# Shaping a nanobody against a bacterial acyl-CoA synthetase

The target is a protein from Alphaproteobacteria annotated as an acyl-CoA synthetase, and the sequence here may be just one domain of it.

Target sequence: MAKLHELAKVIRSKNAGALLLTLDIMFDNEEAYRTVFDSGVLSPRKIASLYNLSDNQVEIIAFEVALAIKITIPRHTTAGSPGDSDVYGAQQHAPLLDLEITSG

Starting nanobody (VHH): QVQLVESGGGSVQAGGSLRLSCAASGNVFDLAFMGWFRQGPGKEREGVASILTALGRTYYTDSVKGRFTISQDNAKNTIYLQMNSLKPEDTAMYFCAGLDDLVSYPLRPENYAYWGRGTQVTVSS

Structure prediction before any mutation:
């Protein structure tokens, strides 16, 4: 059993416009990528639970050539608005770091 | 915005070598891929090599594998293309490009958002 940050080489977030965030999970080898992808843990249901969203607000796309997984979700705070503590959306990936990966 | 400036083009005899450089400035942390593309006379722009900047993973079109090497210097926000064993068929305008998203086809020019002005490479027989 491993945590996501132990298998992924890069975990980062960024804005996709003012209303959305992307969370990029990148692997430096195919074995780590397959372990995480095939586990099924990165699902709309799990991501929605971590971010207080509905399942239908979560989009997950895998890029096998890049050994990467992209997750797109809405921001709770519009980028650059008065309540926004992370204008560039670069610090939103923390809930993913300790996500446990179980090979079922 | 990202600005890309190429340098290092020139004329060389077949079998020779050249090294291209591309310096990126602006919002460079947004880039997922950077790459080299080329356009020969009367031809469409084609992918040559690209790099996934966060991890340094590289991609090459078949015609340059074993001869060209893309690399990066993250401290300088710069990518390079080392071109060895050059052939007359490599003659083209070479463009640096950047892409701020993950894609399945990192050698497809239509996926790239930011482009340099290009640097000419001419290989004589």
């Amino acid at each position: 059993m491993a945590k996501l940050h132990e298998l992924a080489k890069v975990i980062r977030s960024k804005n996709a416009g003012a209303l959305l965030l992307t969370l990029d999970i990148m692997f430096d080898n195919e074995e780590a990528y397959r372990t995480v992808f095939d586990s099924g843990v990165l699902s709309p249901r799990k991501i929605a639970s971590l971010y207080n969203l509905s399942d239908n607000q979560v989009e997950i796309i895998a890029f096998e050539v890049a050994l990467a997984i992209k997750i797109t979700i809405p921001r709770h705070t519009t980028a650059g608005s008065p309540g926004d503590s992370d204008v560039y959306g670069a610090q939103q990936h923390a809930p993913l770091l300790d996500l446990e990966i179980t090979s079922g | 915005q990202v600005q890309l400036v190429e340098s290092g083009g020139g004329s060389v005899q077949a079998g020779g070598s050249l090294r291209l450089s591309c310096a990126a400035s602006g919002n460079v942390f947004d880039l997922a891929f950077m790459g080299w593309f080329r356009q020969g006379p009367g031809k469409e722009r084609e992918g040559v090599a690209s790099i996934l900047t966060a991890l340094g993973r590289t991609y090459y079109t078949d015609s340059v594998k074993g001869r060209f090497t893309i690399s990066q210097d993250n401290a300088k926000n710069t990518i390079y293309l080392q071109m060895n064993s050059l052939k007359p068929e490599d003659t083209a305008m070479y463009f640096c490009a950047g892409l701020d998203d993950l894609v399945s086809y990192p050698l497809r020019p239509e996926n790239y958002a930011y482009w340099g002005r290009g640097t000419q490479v001419t290989v004589s027989s």

The site spans strands bearing target K9, V10, K14, D24, M26, F27, F63 and K70, along with a helical turn at E64 to A66. Numbering is sequential along each chain, without an antibody scheme. All structures and outcomes here are computed predictions, and none has been measured in an experiment.

Mutations are always in the nanobody. Each mutant is built on and compared with the baseline, the best design so far.

## CDR1 and CDR2 on the target's strands

The first mutation is R57S. In CDR2, R57 hydrogen-bonds to the backbone of target F27 and A66 and lies against L67. Predicted affinity falls, and the mutant cannot be placed reliably on the target. Serine is probably too short to bridge those two stretches of backbone.

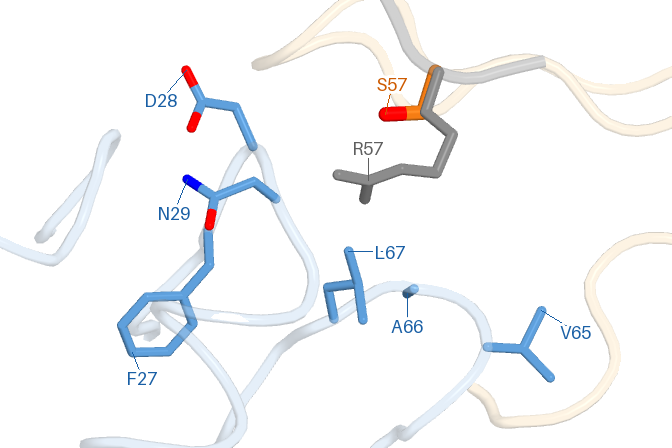
R57S near target F27, A66 and L67, with the old side chain gray, the new one orange and target residues blue. Throughout, dashed lines are the polar contacts of just the one model drawn; the text goes by what most predictions agree on, which may be fewer bonds.

A32Y changes a CDR1 alanine that only grazes target R12. This is expected to help, and Y32 enters the baseline. The tyrosine rests against target K14, D24 and M26 and hydrogen-bonds to D24. Nearby contacts shift: L55 trades target F27 for V10, D100 loses its backbone bond to K14, and L102 leaves D24. The ring likely fills vacant space while its hydroxyl suits the acidic partner.

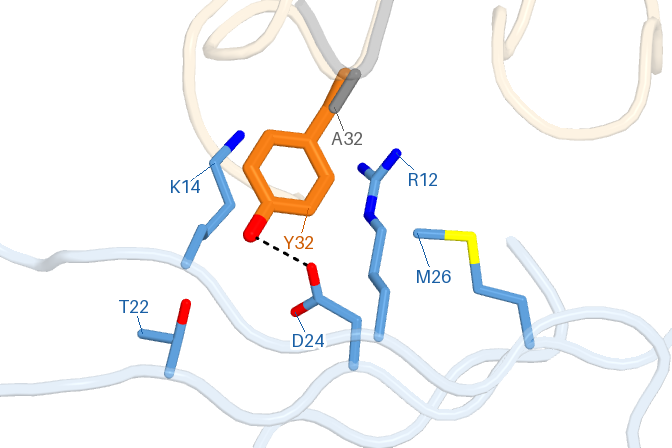
A32Y with target K14, D24 and M26.

L52V shortens a CDR2 leucine that makes faint contact with target A66. Predicted affinity drops. Valine just brushes target M26, and R57 loses both of its bonds to the target backbone, so L52 may matter chiefly as a support for its neighbors.

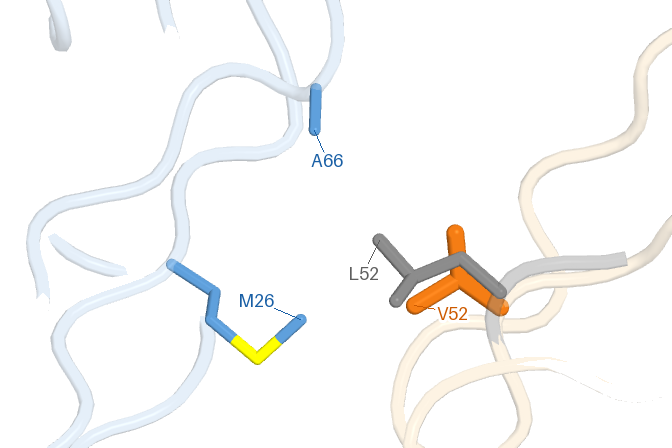
L52V beside target M26 and A66.

## Around the helical turn and its neighboring strands

P106K replaces the CDR3 proline that sits against target V65. It is expected to hurt badly, and no dependable bound structure emerges. A flexible, charged lysine plausibly gives up both the nonpolar contact and the loop rigidity that proline supplies.

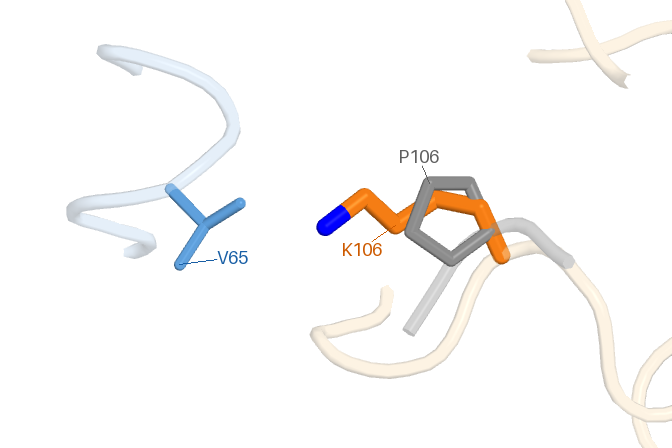
P106K next to target V65.

L55Y/R57T alters two CDR2 residues: L55, which lies on target K9, V10 and M26, and the backbone-binding R57. Predicted affinity falls steeply, and the binding position becomes uncertain. Losing arginine could contribute, as R57S suggests, but tyrosine's share is unknown.

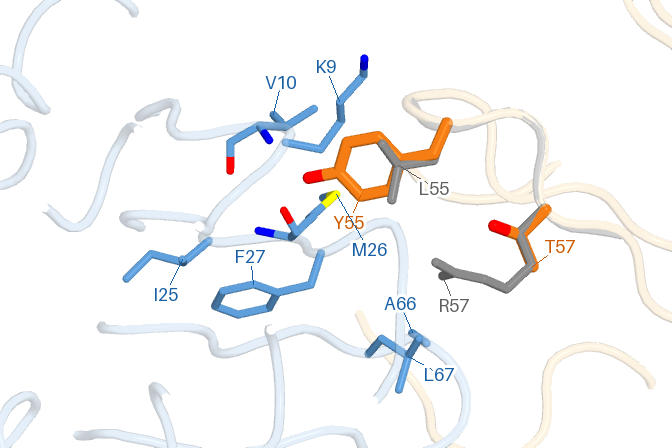
L55Y/R57T laid onto the earlier design's pose, with target K9, V10, M26, F27 and A66.

In CDR3, S104I enlarges a serine at the fringe of target F63 and V65. The mutation is expected to hurt. Isoleucine touches the same pair just as lightly, so the extra nonpolar bulk appears to buy nothing; the contacts do not explain the decline itself.

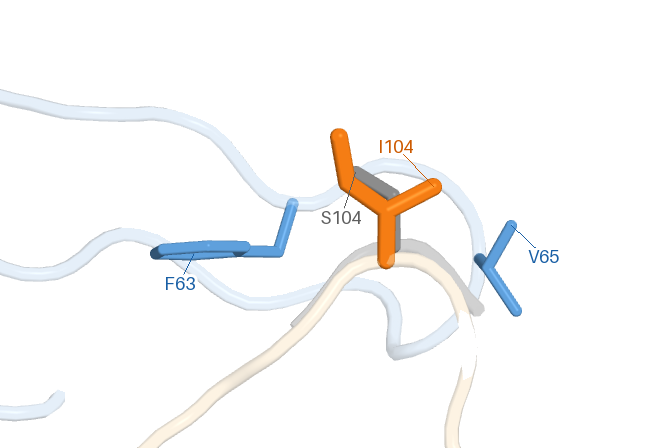
S104I near target F63 and V65.

Y59H swaps the CDR2 tyrosine that both covers target V65 and hydrogen-bonds to its backbone. Predicted affinity goes down. Histidine holds no steady contact, although L102 now meets target K70 and S104 settles against V65. The shorter ring probably cannot reach as far as the tyrosine hydroxyl.

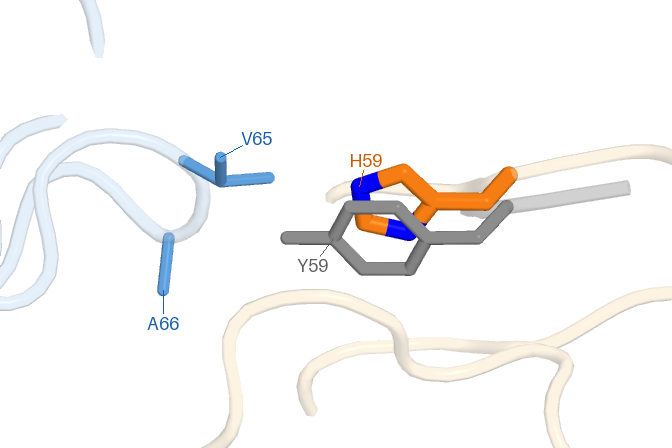
Y59H with target V65 and A66.

## The face from target K14 to A66

Y32Q/L52M changes both the ring on target K14, D24 and M26 and the leucine near A66. Together they are expected to hurt. Q32 keeps the K14 contact and D24 bond but loses M26, which M52 now touches. F29 and D100 gain backbone bonds to the target, while D30 and Y59 lose their bonds and L55 leaves target V10. Keeping the D24 bond seems insufficient, though neither mutation can be singled out.

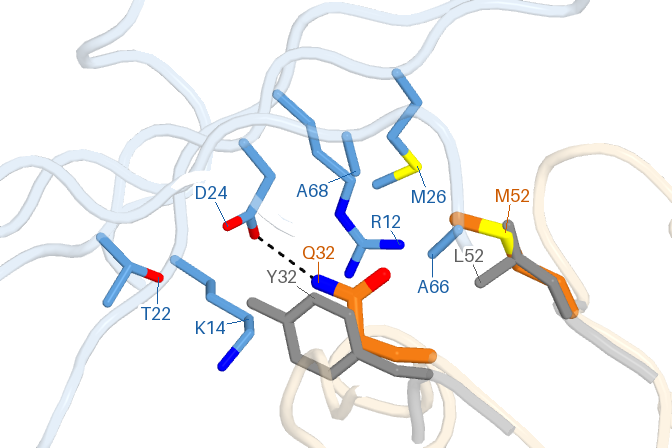
Y32Q/L52M with target K14, D24, M26 and A66.

L52I moves the branch point of the leucine that skims target A66. Predicted affinity declines. Isoleucine sits more snugly against A66, so the contacts offer no explanation. As with valine, branching close to the backbone may fit this loop poorly.

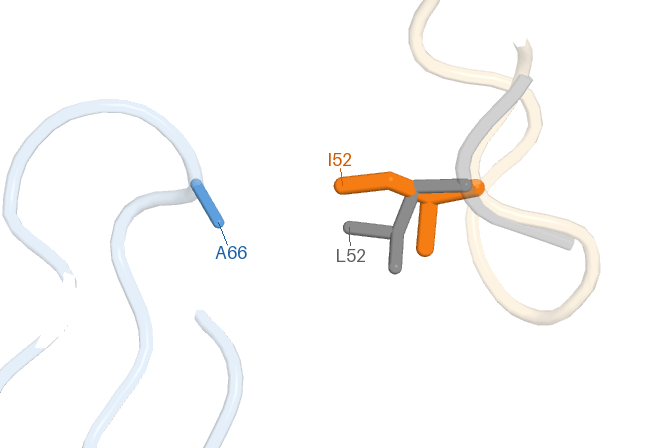
L52I beside target A66.

D30N/R57S pairs a CDR1 change, at a residue whose backbone bonds to target K14, with removal of the arginine spanning target F27 and A66. The pair is expected to hurt. N30 only grazes K14, S57 has no lasting contact, and Y59 loses its bond to target V65. R57S was unfavorable alone, so little can be inferred about D30N.

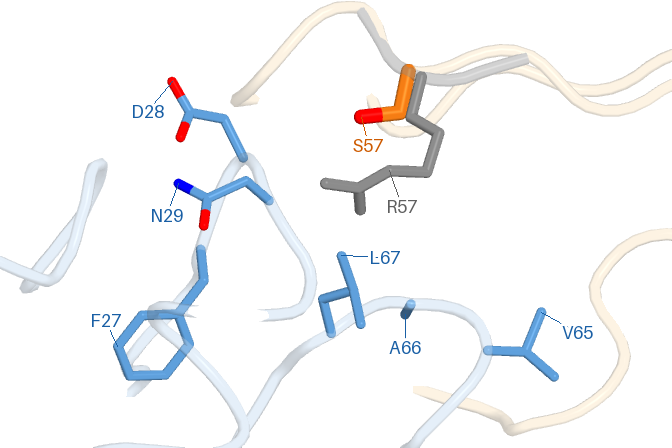
R57S in the double mutant, with target F27, V65, A66 and L67.

F33L/L55N changes a CDR1 phenylalanine at the edge of target A66 and the leucine on target K9, V10 and M26. Predicted affinity falls. L33 makes no steady contact, and N55 takes over the bonds to the backbone of target F27 and A66. R57 shifts to target V65, and D30 loses its K14 bond. Asparagine may simply displace arginine while sacrificing nonpolar contact, but F33L could also contribute.

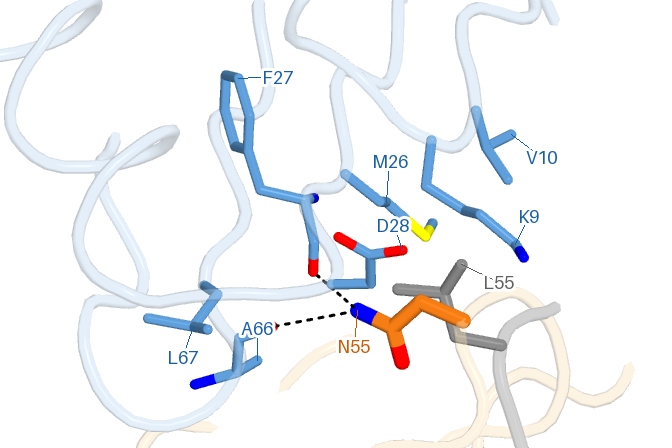
L55N with target K9, V10, M26, F27 and A66.

## The CDR2 tip and the middle of the site

R57P/L102M replaces the arginine bonded to target F27 and A66 and the CDR3 leucine lying on target F63 and A68. A large loss of affinity is predicted, with no trustworthy placement of the nanobody. Proline cannot donate arginine's hydrogen bonds and may distort CDR2. Methionine's own effect is unresolved.

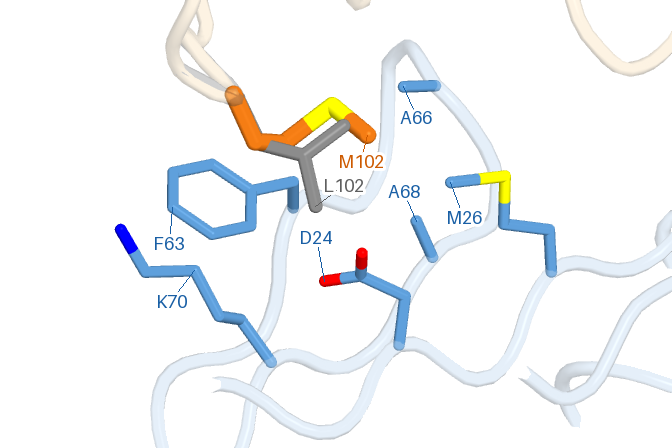
L102M with target D24, M26, F63, A68 and K70.

L55F puts a ring where leucine meets target K9, V10 and M26. Predicted affinity is essentially unchanged, and the baseline keeps L55. Phenylalanine contacts target K9, M26, F27 and D28, while R57 exchanges its F27 and A66 bonds for one to the V65 backbone. The broader contact may roughly offset the disturbed bonding.

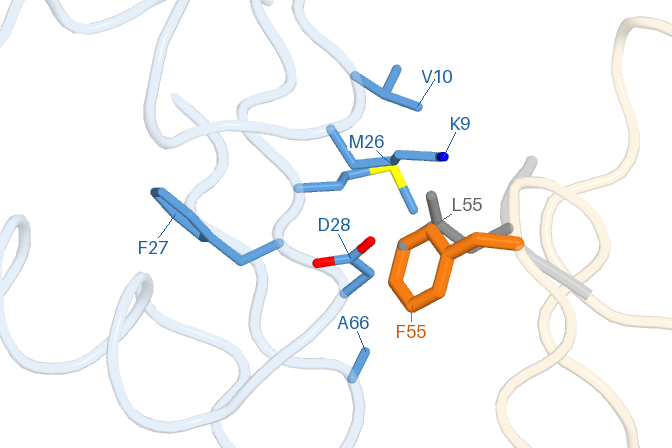
L55F among target K9, V10, M26, F27 and D28.

L52Y introduces a much larger side chain where leucine lightly touches target A66. This is expected to hurt severely, and the modelled complex is too uncertain to read. Crowding is a plausible cause. With valine and isoleucine also unfavorable, the position seems to need leucine's particular shape.

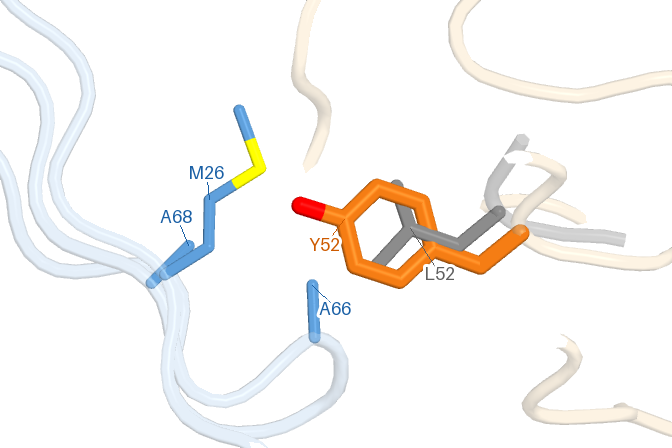
L52Y near target M26, A66 and A68.

L55G removes the side chain that covers target K9, V10 and M26. Predicted affinity is lower. Glycine hardly reaches K9 and V10, and R57 again trades its two bonds for one to target V65. L55F causes the same trade without a net cost, which points to lost nonpolar contact, or a looser loop, as the difference.

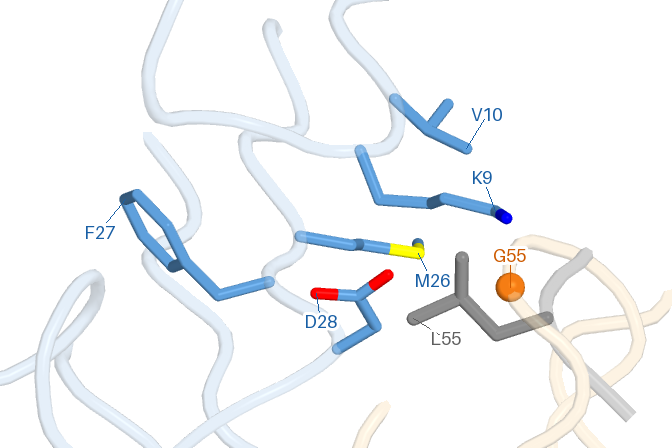
L55G with target K9, V10 and M26.

## CDR3 and the flanking contacts

V103T adds polarity to a CDR3 valine that just brushes target F63. Predicted affinity rises, and T103 joins Y32 in the baseline. Threonine makes only faint contact with target F63 and A66, but neighboring S104 now rests on V65. The gain may come from a subtle repositioning of the loop.

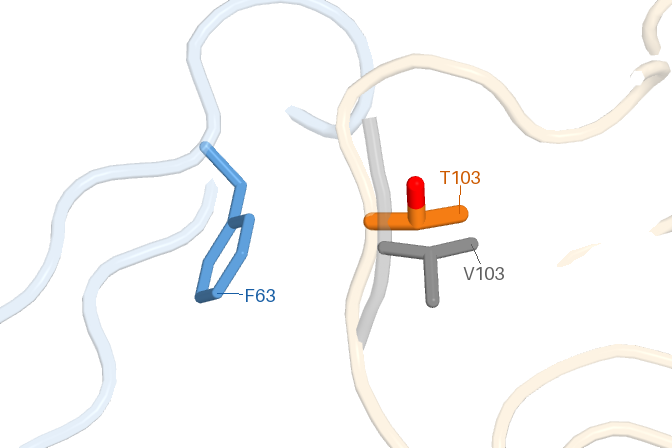
V103T near target F63.

D101R reverses the charge of the CDR3 aspartate that forms a salt bridge with target K70. Predicted affinity plunges. Arginine finds no stable partner, probably because an attraction to the lysine has become a repulsion.

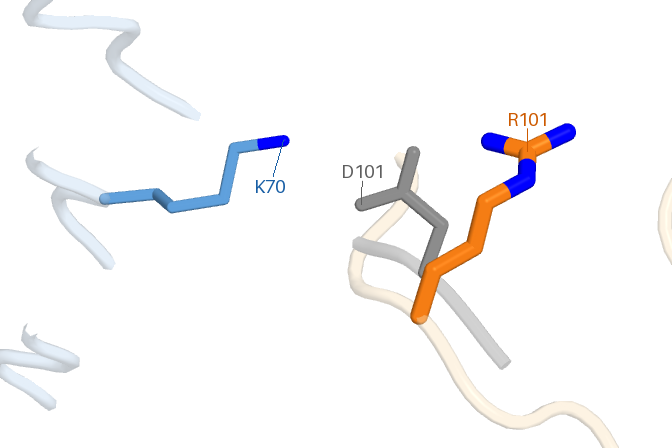
D101R with target K70.

F29D/S104N changes a CDR1 phenylalanine that grazes target K14 and the serine resting on target V65. The combination is expected to help, and both mutations enter the baseline. D29 bonds to K14 through its own backbone. N104 lies against target F63 and V65 and hydrogen-bonds to the backbone of E64 and V65. An amide can pair with exposed backbone as isoleucine could not, and aspartate may suit the nearby lysine, but their contributions cannot be separated.

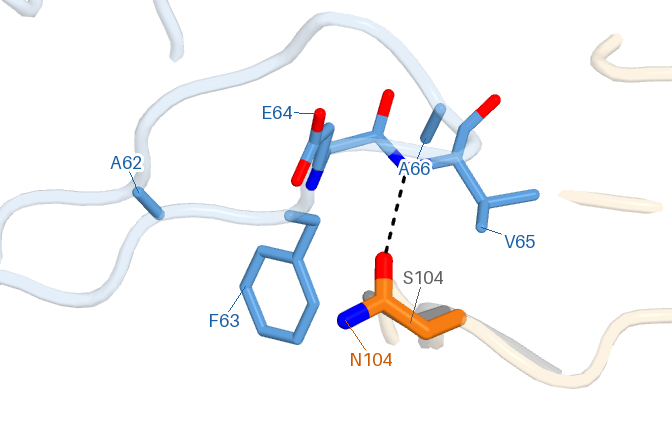
S104N with target F63, E64 and V65.

L55F/Y59F changes the leucine on target K9, V10 and M26 and strips the hydroxyl from the tyrosine bonded to target V65. Predicted affinity falls sharply. F55 keeps leucine's partners and adds target F27, while F59 still covers V65 without bonding to it. R57 swaps its F27 bond for one to V65, D29 loses its K14 bond, and Y32 leaves M26. Since L55F was neutral on an earlier baseline, the missing hydroxyl is the likelier cause, though Y59F is not tried alone.

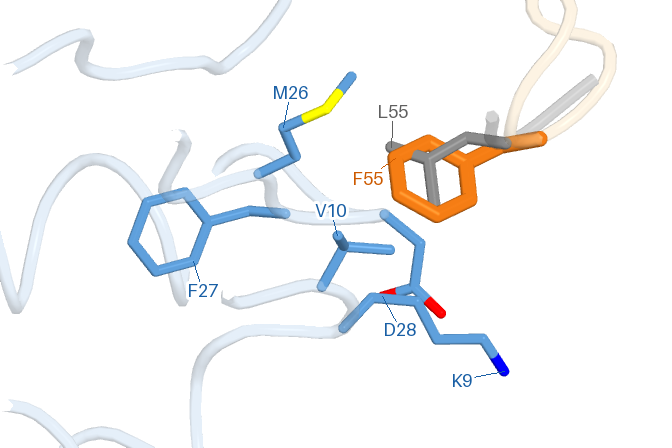
L55F in the double mutant, with target K9, V10, M26 and F27.

## The interface as a whole

The best design carries F29D/A32Y/V103T/S104N. Its predicted affinity is far above that of the starting nanobody, and its interface is modelled with confidence.

Final sequence: QVQLVESGGGSVQAGGSLRLSCAASGNVDDLYFMGWFRQGPGKEREGVASILTALGRTYYTDSVKGRFTISQDNAKNTIYLQMNSLKPEDTAMYFCAGLDDLTNYPLRPENYAYWGRGTQVTVSS

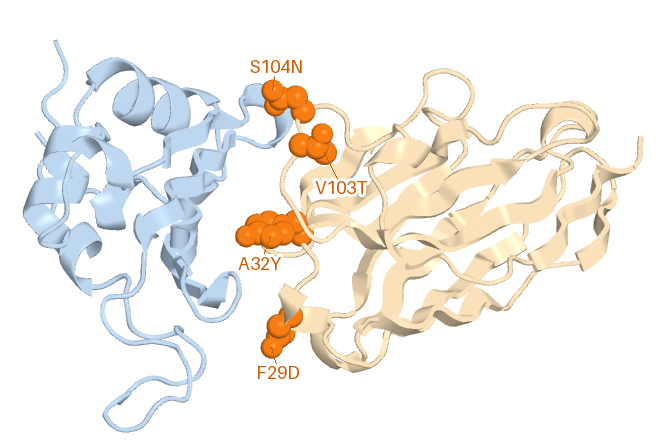
The final complex, with the target pale blue, the nanobody pale orange and side chains that differ from the start as orange spheres.

The predictions favor a binder that covers the target's nonpolar patches and reaches the exposed backbone beside them. On the strands, they favor tyrosine at binder position 32, spanning target D24 and M26, and a sizable nonpolar residue, leucine or phenylalanine, at 55. The binder's A54 also lies on target M26, L102 on F63 and A68, and P106 on V65.

Around the helical turn, they favor hydrogen-bond donors with the reach to meet the target backbone: R57 for F27 and A66, Y59 for V65, and N104 for E64 and V65. Support for N104 is shared with D29, near target K14. Target K70 calls for an acidic partner at binder position 101. Leucine at 52 and threonine at 103 are preferred despite little direct contact.

The changes to avoid, by these predictions, are reversing the charge at 101, shortening R57 or Y59, dropping the Y59 hydroxyl, putting lysine at 106 or isoleucine at 104, stripping the side chain from 55, and reshaping or enlarging L52.